# Substitutions in a minibinder against a Streptomyces Knr4/Smi1-like protein

The target is a Knr4/Smi1-like domain-containing protein from Streptomyces. The site is built mostly from strands and loops, with a cluster of acidic side chains beside a patch of tyrosine and leucine.

Target sequence: MNDLIRAWEHIETWLREHQCTSALSKLHPPASQEAIRSLQDAISYPLHPHLVQWLGIHGGAPMYDAPIWPGGYVPYDVEALKGGPEYMEEMLDEFNEQRDEDPETWILDPWADPLWLPIAGTHTGESLLIDHRPGDTYGNIIEIDYEDNEVTAVRWKSLGEMIRLMAESLESGSPMPCSPQYSLVPQLDEGPPSYLNWRLEKIQD

Starting minibinder, 81 residues in four helices: LSPIIKEQIALIRKFFAKFPDLKEEFGAEFQEILKLNDKAMFANLVKLLKRIKKELRKQGEEDDGDDAEIMIYEDRQARDV

All structures and binding effects here are computed, and none has been measured at the bench. Each variant is made from the running best and compared with it.

## 1. Gln8→His + Leu49→Glu + Lys50→Leu

This combination is predicted to weaken binding greatly. In the starting binder, Gln8 in helix 1 hydrogen-bonds to the backbone of target His123, while Leu49 and Lys50 in helix 3 rest against target Thr124 and Glu147, respectively. The variant cannot be placed reliably. Adding an acid and removing a base beside an acidic surface may be costly, but no substitution can be blamed individually.

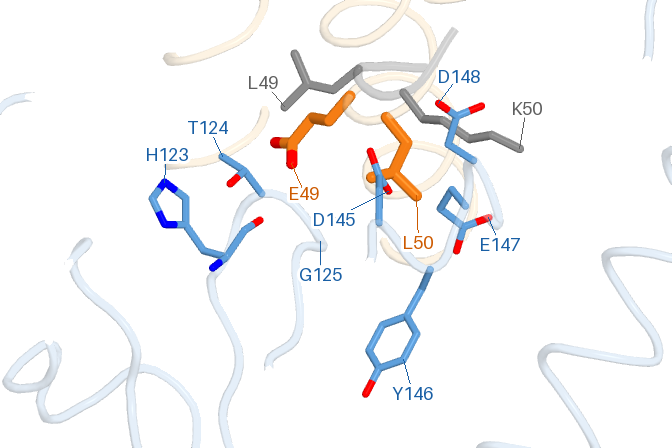
Leu49→Glu + Lys50→Leu laid onto the earlier pose near target Thr124, Asp145 and Glu147, with old side chains gray, new ones orange and target residues blue. In every panel, a dashed line is a polar contact in that particular model; the description keeps to bonds found in a majority of the models.

## 2. Ile4→Val

Predicted affinity is essentially unchanged with Ile4→Val, so isoleucine stays. From helix 1, it touches target Tyr64 and His123. Valine, a carbon shorter, reaches only His123, which suggests that the Tyr64 contact contributes little.

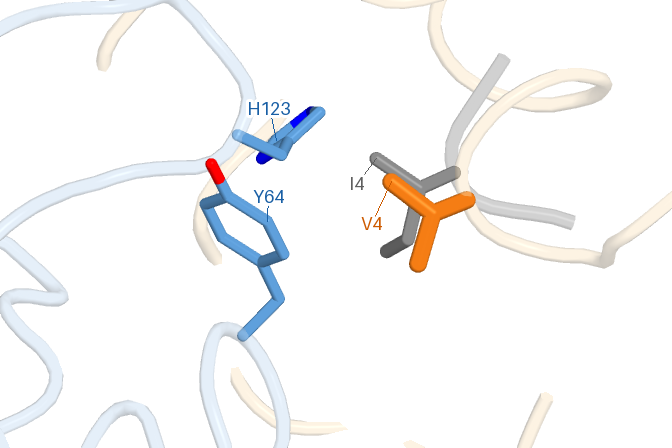
Ile4→Val beside target Tyr64 and His123.

## 3. Ile4→Leu

Ile4→Leu gives a poorer predicted binder. The contacts with target Tyr64 and His123 give way to an uncertain binding mode. Leucine matches isoleucine in size but lacks the beta branch that valine shares, so shape may matter more than volume here.

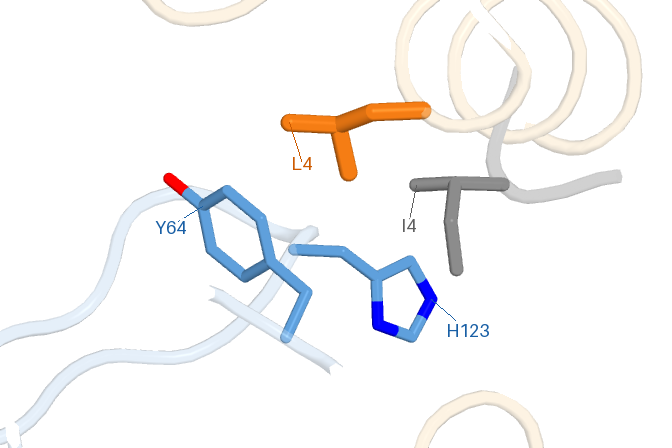
Ile4→Leu beside target Tyr64 and His123.

## 4. Leu11→Arg

With Leu11→Arg, predicted affinity decreases sharply. This helix 1 leucine only grazes target Thr124, and the variant has no dependable placement. With so little direct contact to lose, the long, charged side chain may instead be disturbing the binder's own packing.

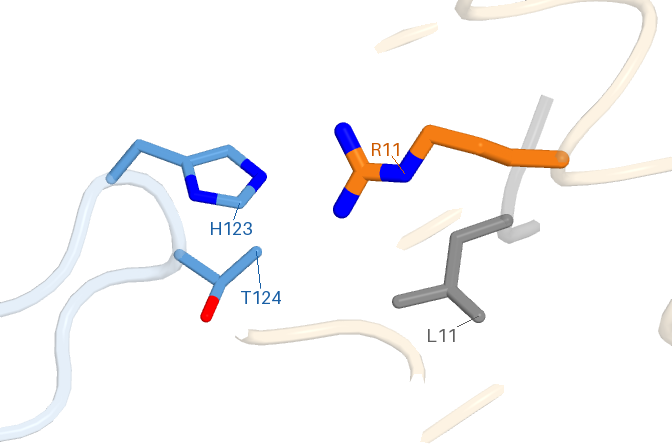
Leu11→Arg near target His123 and Thr124.

## 5. Asp66→Ser

Asp66→Ser is inferior by the score. In helix 4, the aspartate hydrogen-bonds to target Tyr182 and lies against target Lys202 in a salt bridge. The variant's position on the target is uncertain, but neutral serine cannot form that ion pair, which is a likely reason for the decline.

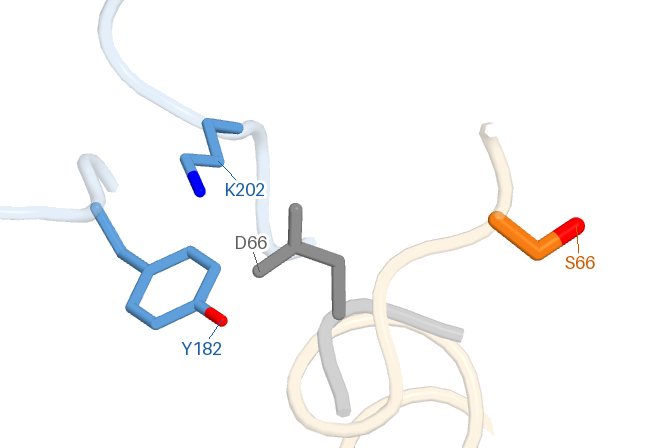
Asp66→Ser laid onto the earlier pose, with target Tyr182 and Lys202.

## 6. Gln31→Glu + Glu69→Leu + Asp75→Asn

Together these are predicted to strengthen binding, and all three enter the running best. In helix 4, Glu69 touches target Tyr182, whereas Leu69 also reaches Glu147 and Leu200. Binder Asn75 keeps the aspartate's hydrogen bond to target His123, and position 31 in helix 2 has no lasting contact either way.

Elsewhere, binder Arg57 gains packing against target Tyr146 and Asn149, while binder Lys50 and Arg76 lose some packing. Replacing an acid with leucine beside a hydrophobic patch is a plausible source of the gain, although this variant does not isolate it.

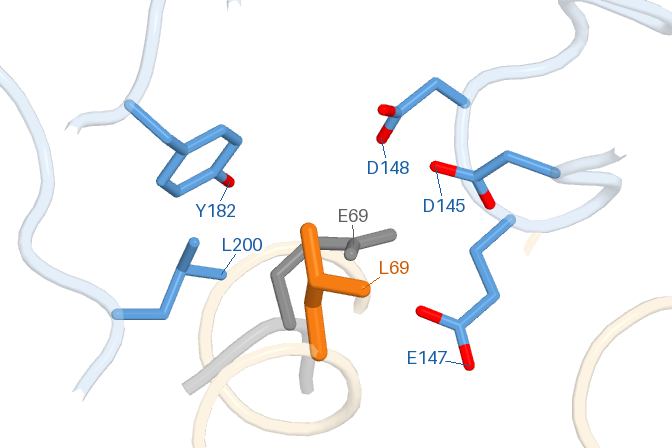
Glu69→Leu among target Glu147, Tyr182 and Leu200.

## 7. Leu69→Tyr

Predicted affinity is lower with Leu69→Tyr. The ring keeps target Tyr182 and Leu200, trades Glu147 for Asp145 and hydrogen-bonds to Arg155. However, binder Arg57, Asp66 and Tyr73 lose packing against target Asn149, Lys202 and Gly71, respectively. The extra bulk may unsettle its neighbors more than the new hydrogen bond repays.

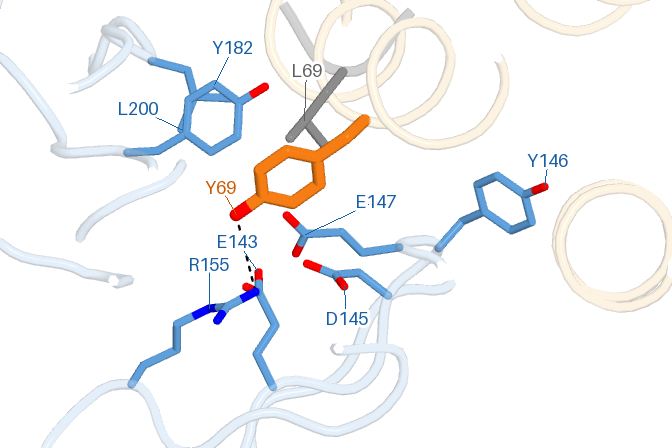
Leu69→Tyr with target Asp145, Arg155, Tyr182 and Leu200.

## 8. Leu1→Pro

Leu1→Pro is superior by the score and is carried forward. Neither residue steadily touches the target from the binder's N-terminus. Binder Lys54 now meets target Glu147, while binder Ile4 leaves target Tyr64 and binder Arg57 leaves target Tyr146 and Asn149. These changes do not clearly explain the gain.

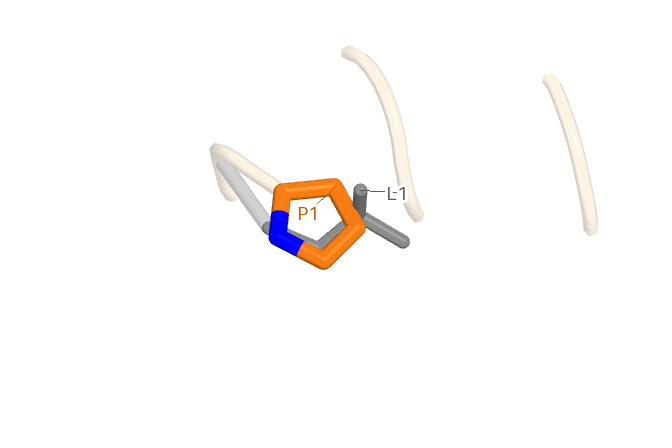
Leu1→Pro, with no target residue close enough to draw.

## 9. Tyr73→Lys

Tyr73→Lys in the binder's helix 4 is predicted to weaken binding. The tyrosine lies against target Gly71, Leu184 and Leu200. Lysine keeps only Leu200 and forms a salt bridge with target Asp145. The binder shifts, gaining contacts around target Tyr64 and His123 but losing its Glu62 salt bridge to target Lys202. A new ion pair apparently cannot replace the ring's broad surface.

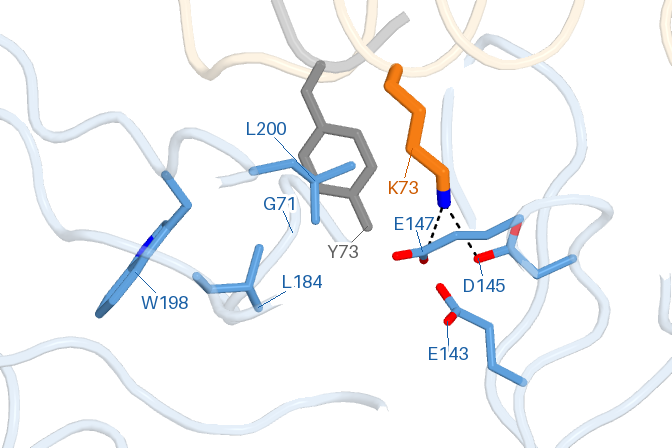
Tyr73→Lys among target Gly71, Asp145, Leu184 and Leu200.

## 10. Phe19→His

Predicted affinity increases greatly with Phe19→His, making this the running best. The loop position has no stable target contact before or after, yet the binder settles differently. Its Ile4 and Gln8 let go of target His123, and its Phe42 leaves target Tyr64. Helix 3 now engages target Thr124, with Phe42 and Val46 against it and Lys50 hydrogen-bonded to its backbone. The effect is probably indirect, perhaps through the arrangement of the helices.

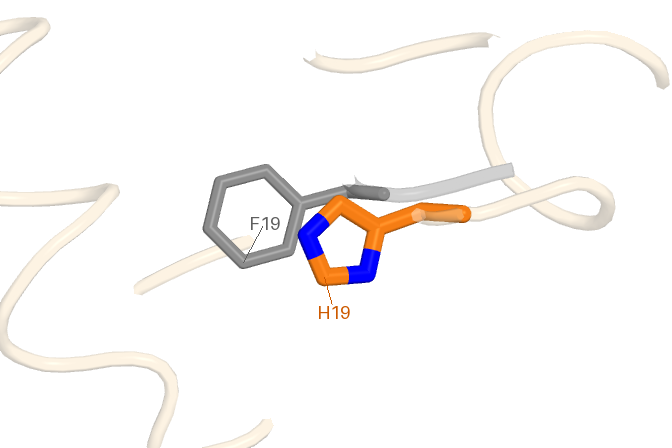
Phe19→His, with the old binder laid onto the new pose and no target residue near enough to draw.

## 11. Phe42→Trp + Asp66→Asn + Glu74→Asn

This variant is a much poorer predicted binder. Trp42 keeps the phenylalanine's contact with target His123 but loses Thr124. Asn66 still hydrogen-bonds to target Tyr182 but no longer pairs with Lys202. Asn74 exchanges a salt bridge to target Arg199 for simple packing and a hydrogen bond to the Leu200 backbone.

Binder Asn75 and Arg76 also lose backbone hydrogen bonds to target His123. The missing salt bridges may matter, but the three effects cannot be separated.

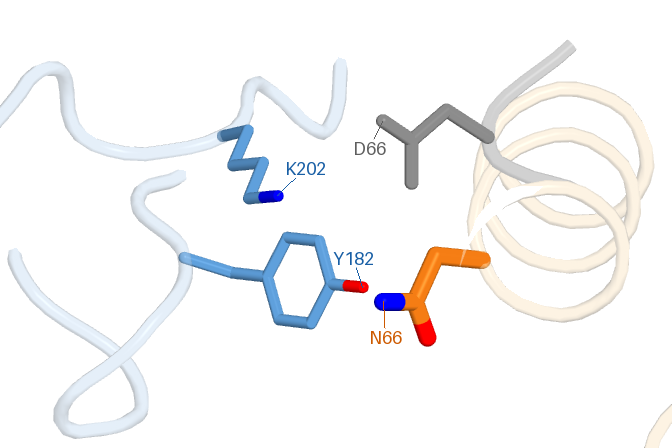
Asp66→Asn beside target Tyr182 and Lys202.

## 12. Phe15→Leu

Predicted affinity is far lower with Phe15→Leu. Neither side chain makes a persistent target contact from helix 1, but the binder moves. Its Ile4 and Gln8 return to target His123, and its Phe42, Val46 and Lys50 lose their contacts with target Thr124. This largely undoes the changes of variant 10, suggesting that Phe15 supports that arrangement from within the binder.

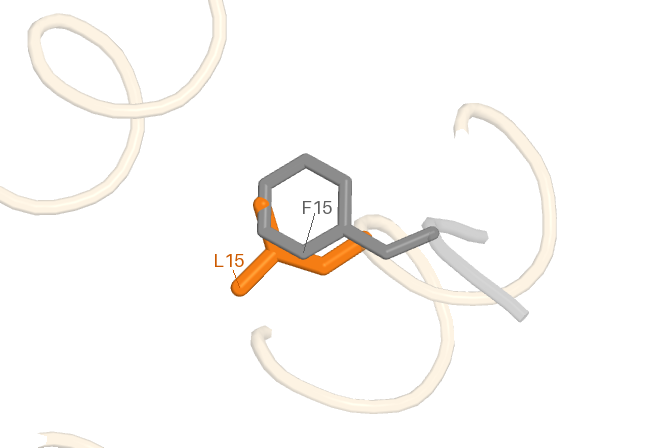
Phe15→Leu, with the old binder laid onto the new pose and no target residue within drawing range.

## 13. Arg76→Met

Arg76→Met is predicted to weaken binding severely. This helix 4 arginine sits against target Thr122 and Glu126, forms salt bridges with Glu126 and Glu143, and makes a backbone hydrogen bond to His123. No reliable complex emerges with methionine, probably because it offers length without the positive charge these acids favor.

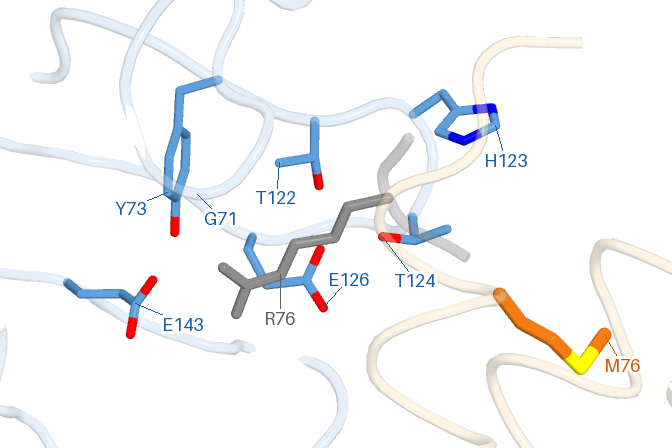
Arg76→Met laid onto the earlier pose, with target Thr122, His123, Glu126 and Glu143.

## 14. Asp66→Tyr

Predicted affinity decreases with Asp66→Tyr. The ring still touches target Tyr182 and Lys202 and hydrogen-bonds to the Lys202 backbone, but the salt bridge and the hydrogen bond to Tyr182 are gone. As with serine and asparagine, the result fits a preference for negative charge here.

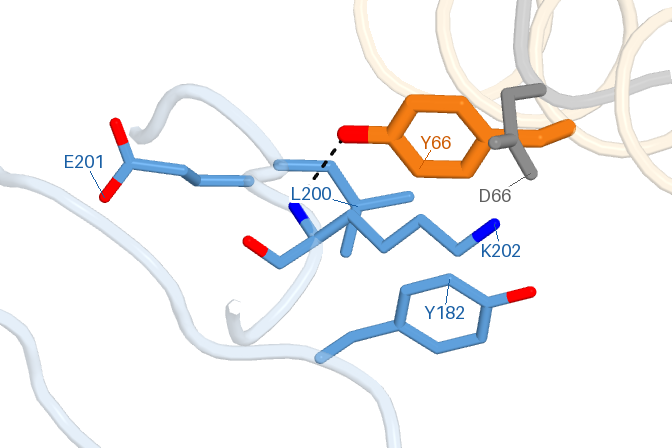
Asp66→Tyr with target Tyr182, Leu200 and Lys202.

## 15. Gly65→Ala

Gly65→Ala gives a better predicted binder and is kept. Neither residue holds a target contact, and the only change is that binder Lys50 stops packing against target Asp145, so the interface offers no clear explanation. Alanine favors helices more than glycine does and may steady helix 4 next to Asp66.

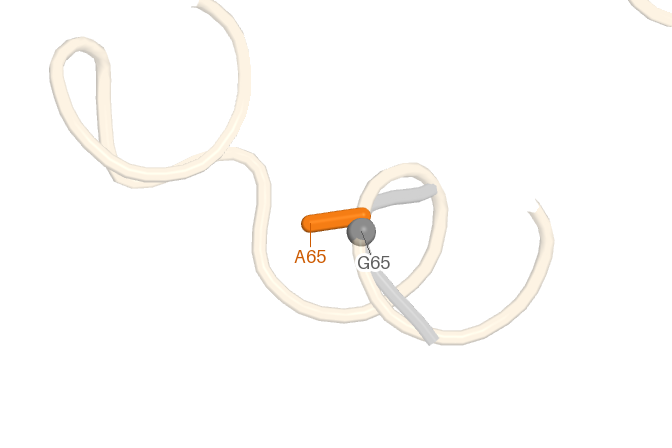
Gly65→Ala, with no target residue near enough to show.

## 16. Val81→Leu

Val81→Leu leaves predicted affinity about level and is not adopted. At the binder's C-terminus, both side chains merely brush target His123, so the added carbon seems to find nothing useful to cover.

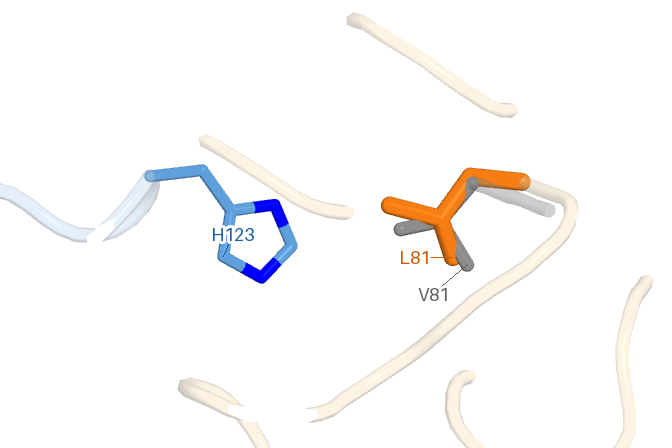
Val81→Leu near target His123.

## 17. Arg76→Tyr

Arg76→Tyr is inferior by the score. Tyrosine preserves packing against target Thr122 and Glu126, adds Val151 and hydrogen-bonds to Asp145. It gives up the salt bridges to target Glu126 and Glu143, along with hydrogen bonds to Gly71 and His123. Read alongside methionine, this suggests that packing only partly makes up for arginine's charge.

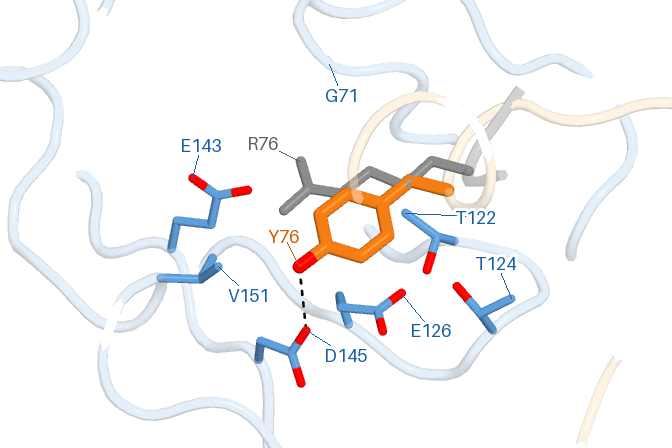
Arg76→Tyr among target Thr122, Glu126, Glu143, Asp145 and Val151.

## 18. Asn75→His

Asn75→His lowers predicted affinity. Both residues make the same backbone hydrogen bond from helix 4 to target His123, so the local contact does not explain it. Binder Arg79 loses its salt bridge to target Asp189, as it also does in variants 11 and 14, which may contribute.

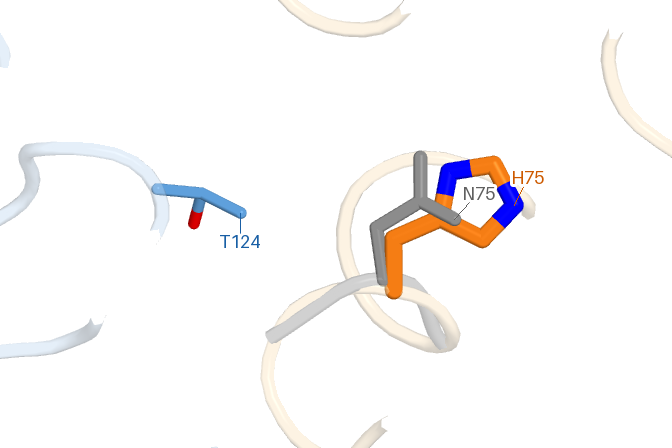
Asn75→His near target Thr124.

## The final design and what this target wants

The overall best is variant 15, carrying Leu1→Pro + Phe19→His + Gln31→Glu + Gly65→Ala + Glu69→Leu + Asp75→Asn. Its predicted affinity is far higher than the starting design's, and its interface is modelled with confidence.

Final sequence: PSPIIKEQIALIRKFFAKHPDLKEEFGAEFEEILKLNDKAMFANLVKLLKRIKKELRKQGEEDDADDALIMIYENRQARDV

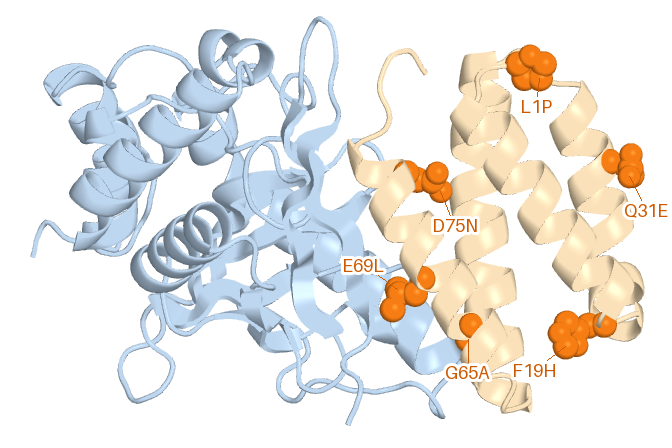
The whole final complex, with the target pale blue, the binder pale orange and side chains that differ from the start as orange spheres.

The predictions favor an interface carried by helices 3 and 4, with positive charge facing the target's acids. Binder Arg76 pairs with target Glu126 and Glu143, and both neutral replacements fare worse. Binder Lys50, Lys53 and Arg57 between them meet target Glu126, Asp145, Asp148 and Glu150, and binder Arg79 meets target Asp189, though none of these is tested alone. Binder position 66 favors the opposite charge, an aspartate facing target Lys202.

For packing, the models favor leucine at binder position 69 and tyrosine at 73 over target Tyr182, Leu184 and Leu200, with binder Phe42 and Val46 against target Thr124. Away from the interface, they prefer Pro1, Phe15, His19 and Ala65 in the binder, possibly for their influence on its shape.

The predictions argue against neutralizing binder positions 66 or 76, enlarging Leu69 to tyrosine, shrinking Phe15, or putting a positive charge at 11 or 73. In these variants, a new hydrogen bond does not make up for a lost salt bridge or disturbed packing.